Client: The target is a bacterial DUF2200 domain-containing protein: MHRLFTMSFATIYPLYVQKVERKGHTREELNEVLEWLTGFDEAALERHIAAGTTVQELFEDAQLNPNASLITGVICGIRVEEIEDPLMQKIRYMDKLVDELARGKKMTSILRAA

The starting nanobody, numbered sequentially along its chain, is: QLQLVETGGGLVKPGGSLRLSCVVSGFDFDPAVMAWVRQAPGKELEWVSSILILLNVTYYEDSVKGRFTISTDNAKNTLYLQMSSLKPEDTAVYYCARHPWPLEIFSPGPHHWGQGTQVTVSS

In silico complex, binder last:
Amino acid sequence: MHRLFTMSFATIYPLYVQKVERKGHTREELNEVLEWLTGFDEAALERHIAAGTTVQELFEDAQLNPNASLITGVICGIRVEEIEDPLMQKIRYMDKLVDELARGKKMTSILRAA
Amino acid sequence: QLQLVETGGGLVKPGGSLRLSCVVSGFDFDPAVMAWVRQAPGKELEWVSSILILLNVTYYEDSVKGRFTISTDNAKNTLYLQMSSLKPEDTAVYYCARHPWPLEIFSPGPHHWGQGTQVTVSS
Repeated sequence: MHRLFTMSFATIYPLYVQKVERKGHTREELNEVLEWLTGFDEAALERHIAAGTTVQELFEDAQLNPNASLITGVICGIRVEEIEDPLMQKIRYMDKLVDELARGKKMTSILRAA
Repeated sequence: QLQLVETGGGLVKPGGSLRLSCVVSGFDFDPAVMAWVRQAPGKELEWVSSILILLNVTYYEDSVKGRFTISTDNAKNTLYLQMSSLKPEDTAVYYCARHPWPLEIFSPGPHHWGQGTQVTVSS
């Protein structure tokens, strides 16, 4: 089992907040991206943070957006669409979208539409 | 421009200790995820330890847990690795690395890193 899978979402979320806020984006925009990807509302995200839900458990509970497969591109030197492990791919989808927000991509482009 | 400079390596006997330092410039230090990675002769890069500086949360590769301690001095933009109970298997070039993406904390992956510092553990 990859060590990342057992990392708590409560540890990851503040890092994402810091990453986007340093680039002039808001926690509300971050939450919008996360909610689009996972199908959670704000209350569900808050419950997972408070519960110390692991990244693996988070994505087991999620209803992944059906347009997630439209997420392509490089994160950490790897193309997300080429990742074979389904759980790792979902995690990298999340990382890719947060990176796009931090880089100033428009929300209408980040939230993939068919 | 991001620069990372590792120092503190050397020759030490088994059971000995060393403290590695990495001075970082060209970015804000405290939101960073920083790591130590190492490469023994003829081997692939191996992740050793990471610190999530914002949260002061640390992670260690199993073979070094309890022997190595990662820490920072944010006022000096310096990352440390305190190594104790050193073994010949710890012989490697040690690199300081910055993770540009939060979820790469367990990988030696494509990061910014320095020139490295040699640690040799030998009788």

Consultant: Every structure and outcome here is computed rather than measured, with each effect based on how a predicted interface scores.

Client: What does P102L+F106E, in the binder's CDR3, do?

Consultant: Predicted affinity is far lower, so the start remains the reference. There, P102 rests against target L15 and Y16, and F106 against target R3 and L4. The candidate has no reliable binding pose. Lost nonpolar packing is a plausible cause, but neither mutation can be singled out.

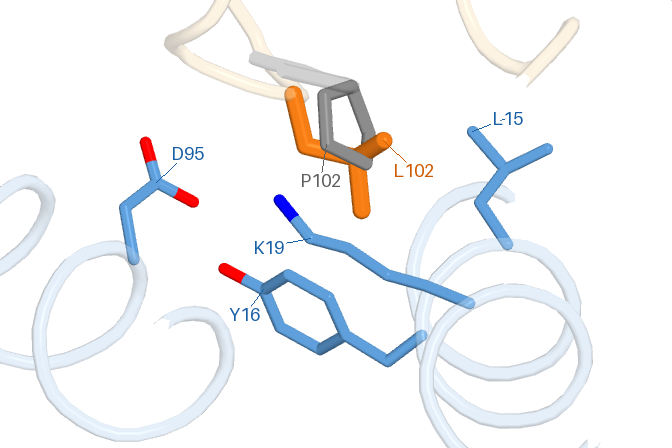
P102L near target L15, Y16, K19 and D95, with the old side chain gray, the new one orange and target residues blue. These views use one predicted model apiece and draw its polar contacts as dashes; the text goes by what most predictions agree on, which may be fewer bonds.

Client: How about W101S+L103W, in the same loop?

Consultant: It ranks higher and becomes the reference. Binder position 101 trades contact with target I75, C76 and D99 for a hydrogen bond to D95. W103 loses leucine's backbone hydrogen bond to target R92, but keeps L4, I12 and D95, reaches V55, I91 and M94, and hydrogen-bonds to Y16. The indole probably fills a largely hydrophobic pocket better, though either mutation may contribute. Binder D30 also loses its salt bridge to target R22.

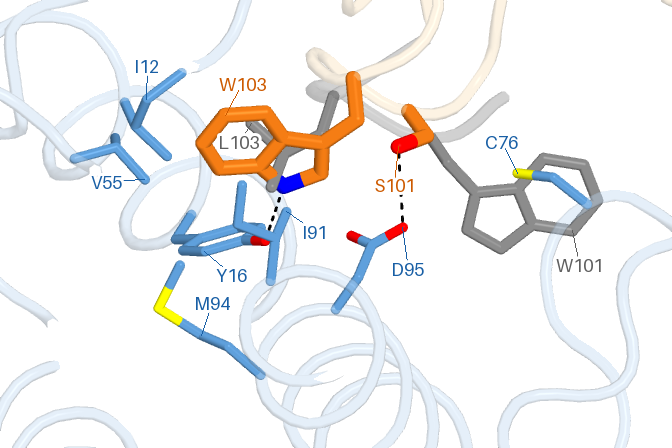
W101S+L103W with target I12, Y16, V55, C76, I91, M94 and D95.

Client: And W103T?

Consultant: Computed binding goes down. Threonine still touches target L4, I12, I91 and D95, and hydrogen-bonds to R92 and D95, but gives up V55, M94 and the bond to Y16. New polar contacts apparently cannot replace the large ring.

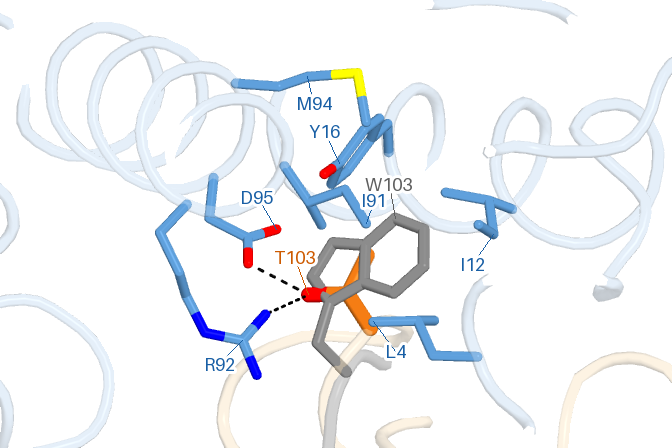
W103T among target L4, I12, Y16, I91, R92, M94 and D95.

Client: What happens with L54W+W103E, in CDR2 and CDR3?

Consultant: This candidate is far inferior by the score and cannot be placed with confidence. In the reference, L54 lies against target P14, L15 and Q18, while W103 occupies the pocket. Burying a carboxylate there is probably costly, although the added bulk at 54 may also hurt.

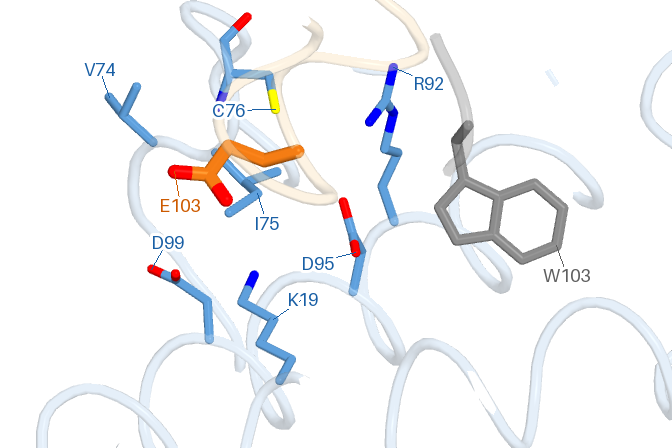
W103E laid onto the earlier design's pose, with target K19, C76, R92, D95 and D99.

Client: What about H111I, further along CDR3?

Consultant: It ranks lower. Histidine only grazes target C76, whereas isoleucine sits against it, and binder L55 gains contact with target L15. These added contacts do not explain the decline.

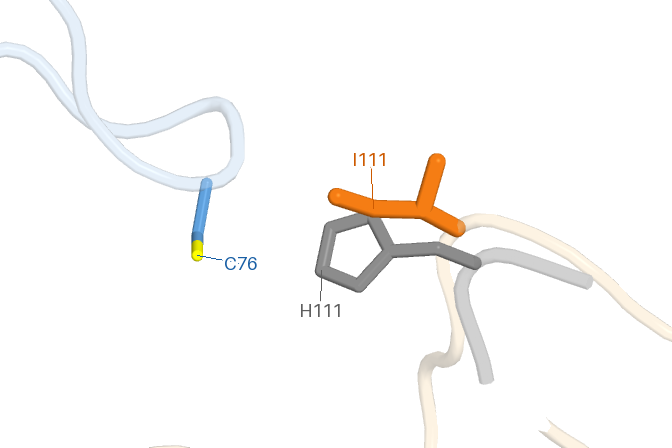
H111I beside target C76.

Client: How does L55T in CDR2 fare?

Consultant: Predicted affinity is about the same, and the reference keeps leucine. Threonine gives up the contacts with target T11 and P14, and binder W103 loses target M94. The packing supplied by L55 therefore seems dispensable.

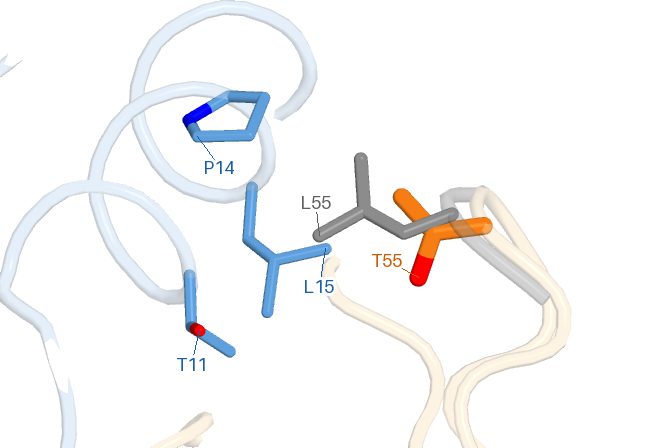
L55T with target T11, P14 and L15.

Client: And W103R in CDR3?

Consultant: It is predicted to weaken binding greatly, and no dependable pose emerges. Arginine is long and can donate hydrogen bonds, but its charge probably suits the pocket lined by target L4, I12, V55, I91 and M94 much less well than a neutral indole.

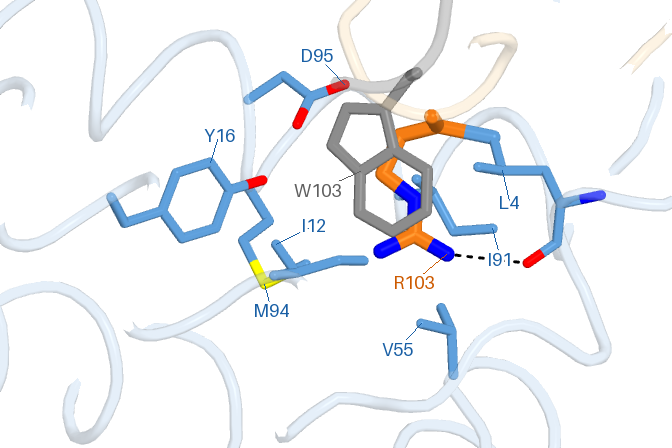
W103R among target L4, I12, Y16, V55, I91, M94 and D95.

Client: What comes of Y59V+F106T, in CDR2 and CDR3?

Consultant: Computed binding goes down sharply, leaving the pose uncertain. In the reference, Y59 only brushes target M7 and T11, while F106 lies against R3, L4 and M7. That makes the loss of the F106 ring the likelier cause, though the pair does not isolate it.

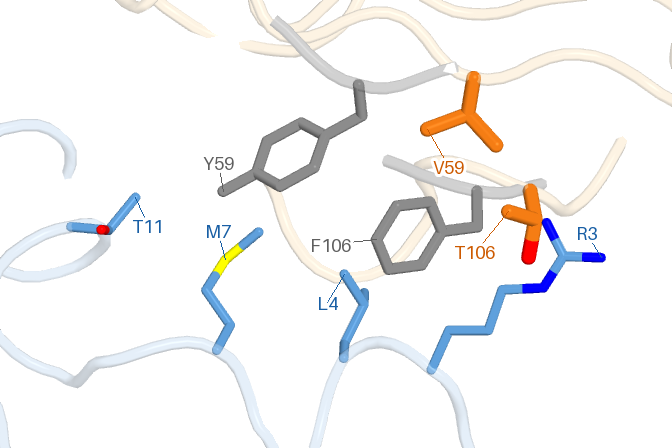
Y59V+F106T with target R3, L4, M7 and T11.

Client: And V57I+P102V, in those same loops?

Consultant: Predicted affinity is higher, and both mutations enter the reference. V57 has no consistent contact, while I57 lightly touches target T11. V102 meets target I12 and L15, just as proline does. Valine may fit this nonpolar patch better or relax the loop's backbone, but the contacts change too little to assign credit.

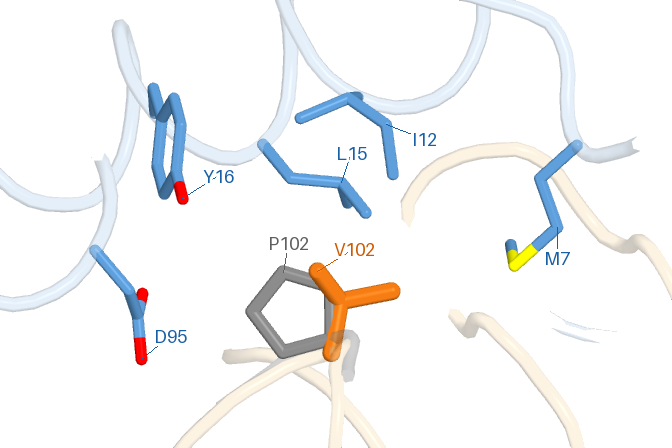
P102V with target M7, I12, L15, Y16 and D95.

Client: What does L52V+V102M do, again in CDR2 and CDR3?

Consultant: It is inferior by the score. Binder position 52 still meets target L15, and 102 still meets I12 and L15, while binder H111 loses target C76. With the mutated residues keeping their partners, a poorer fit in shape is only a guess.

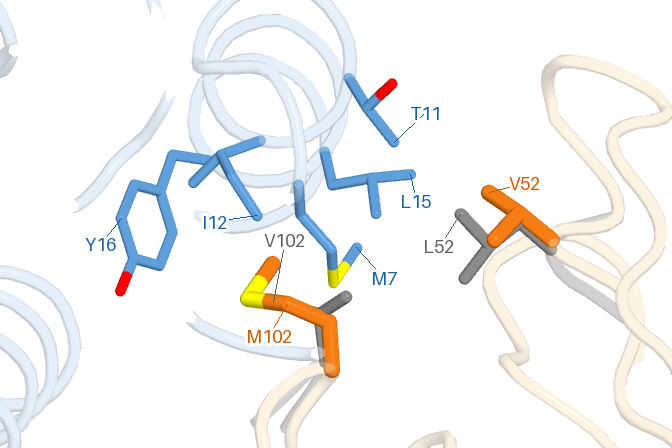
L52V+V102M with target M7, T11, I12, L15 and Y16.

Client: How about A32Q+F106G, in CDR1 and CDR3?

Consultant: This candidate ranks far lower. Unlike alanine, Q32 engages the target, touching and hydrogen-bonding to both Q18 and L15, the latter through its backbone. But G106 loses target L4 and scarcely reaches R3. Among other shifts, binder S101 loses its hydrogen bond to target D95 while W103 gains one. Removing the ring probably outweighs whatever glutamine adds.

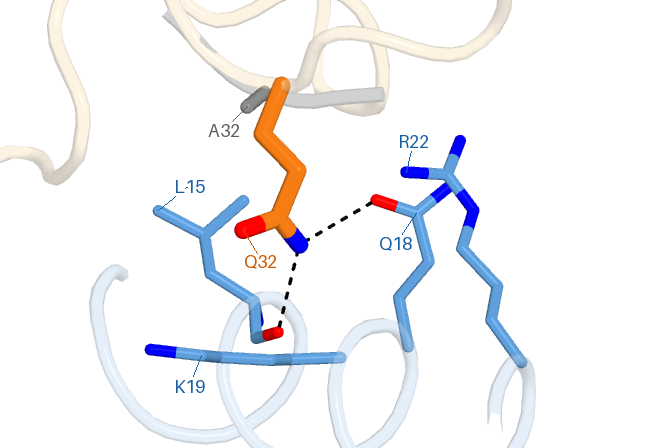
A32Q with target L15, Q18, K19 and R22.

Client: And L55N+W103F, in CDR2 and CDR3?

Consultant: Computed binding goes down. N55 loses target P14 and only skims T11 and L15, while binder P31 gains Q18. F103 keeps tryptophan's packing partners but cannot hydrogen-bond to target Y16. Since L55T makes little difference, I suspect that missing bond or the smaller ring.

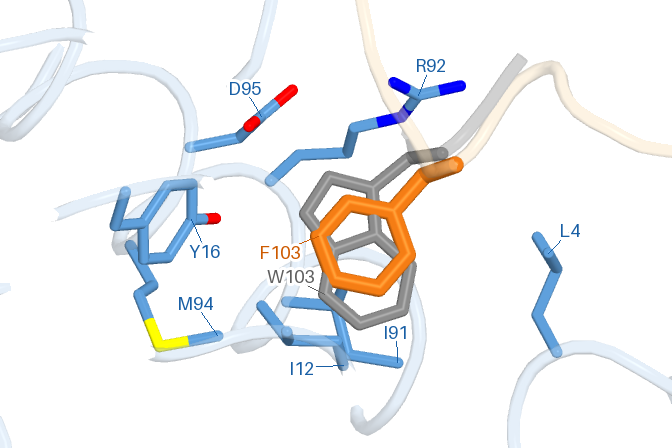
W103F among target L4, I12, Y16, I91, R92, M94 and D95.

Client: What about L55V+F106Y, in the same loops?

Consultant: The ranking is essentially level, so the reference stands. The binder's valine loosens contact with target T11, P14 and L15, while Y106 holds target R3 and L4 as phenylalanine does. Binder W47 and H111 lose target R3 and C76, respectively. An aromatic replacement at 106 appears to be tolerated.

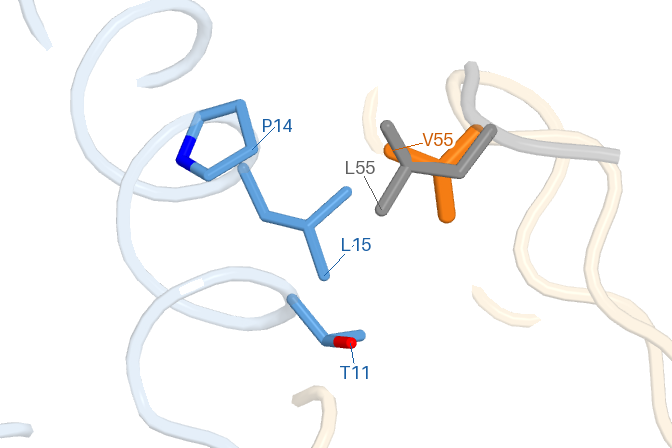
L55V with target T11, P14 and L15.

Client: How does P31T+F106M, in CDR1 and CDR3, compare?

Consultant: Predicted affinity is much lower. T31 settles against target Q18, which proline only grazes, but M106 keeps R3 without L4. Binder W103 also loses target L4, W47 loses target R3, and binder K65 comes close to that like-charged arginine. A flexible chain may be a poor substitute for the flat ring, though threonine could share the blame.

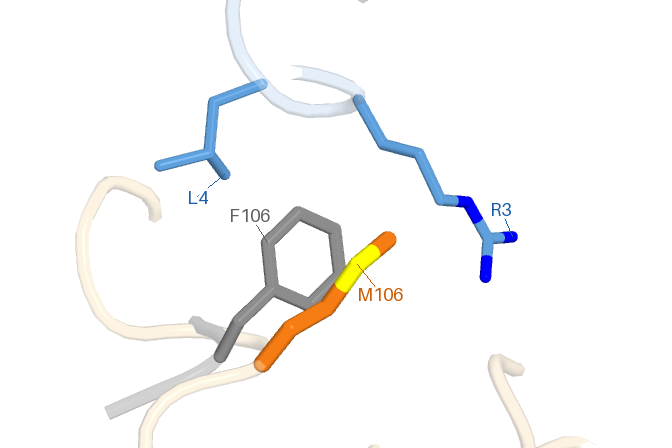
F106M beside target R3 and L4.

Client: And P31S alone?

Consultant: It is predicted to strengthen binding and joins the reference. Proline makes only glancing contact with target Q18 and R22, whereas serine hydrogen-bonds to R22, which plausibly explains the gain. Elsewhere, binder V102 gains target M7, while S101 loses its bond to target D95, W103 loses L4 and H111 loses C76.

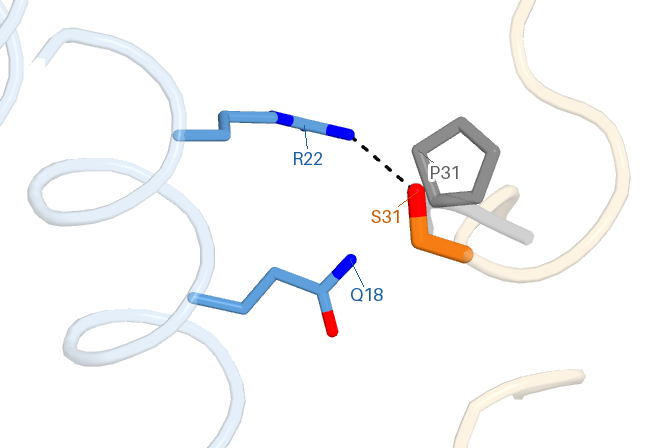
P31S beside target Q18 and R22.

Client: What does L52E in CDR2 do?

Consultant: It ranks far lower, with no trustworthy pose. L52 sits against target L15 in the reference, and a charged carboxylate is probably a poor partner for that nonpolar side chain.

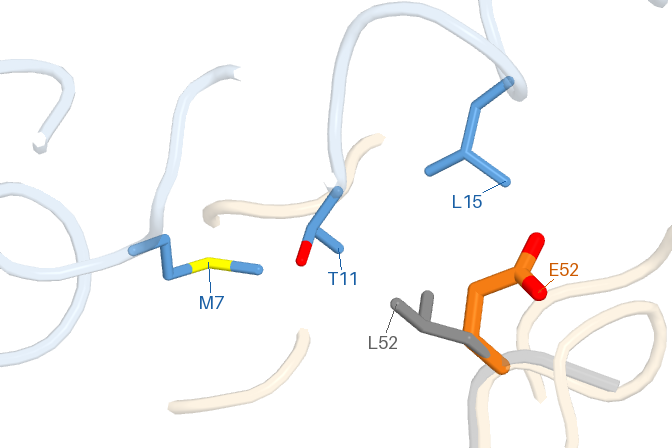
L52E laid onto the earlier design's pose, with target M7, T11 and L15.

Client: Which candidate is best overall?

Consultant: The one carrying P31S+V57I+W101S+P102V+L103W, which ranks far higher than the start and has a confidently predicted interface: QLQLVETGGGLVKPGGSLRLSCVVSGFDFDSAVMAWVRQAPGKELEWVSSILILLNITYYEDSVKGRFTISTDNAKNTLYLQMSSLKPEDTAVYYCARHPSVWEIFSPGPHHWGQGTQVTVSS

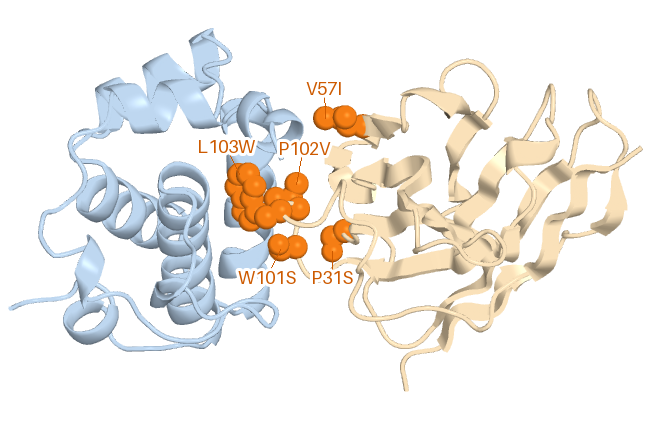
The final complex, with the target pale blue, the binder pale orange and side chains that differ from the start as orange spheres.

Client: What does this target want from a binder?

Consultant: The predictions favor a hydrophobic CDR3 core against the target's helices. Tryptophan is preferred at binder 103, contacting target I12, V55, I91, M94 and D95 and hydrogen-bonding to Y16. Position 106 appears to need phenylalanine or tyrosine against target R3 and L4, although every mutation there comes paired with another. Valine at 102, carried along with I57, and leucine at 52 suit the patch around target L15.

Polar contacts surround that core: binder S31 hydrogen-bonds to target R22, and binder D28 and E104 form salt bridges with target R22 and R92, respectively, though no candidate tests those bridges. Binder position 55 tolerates smaller side chains. The predictions argue against charge at 103, an acid at 52, a smaller residue at 103 and nonaromatic residues at 106, even when contacts are gained elsewhere.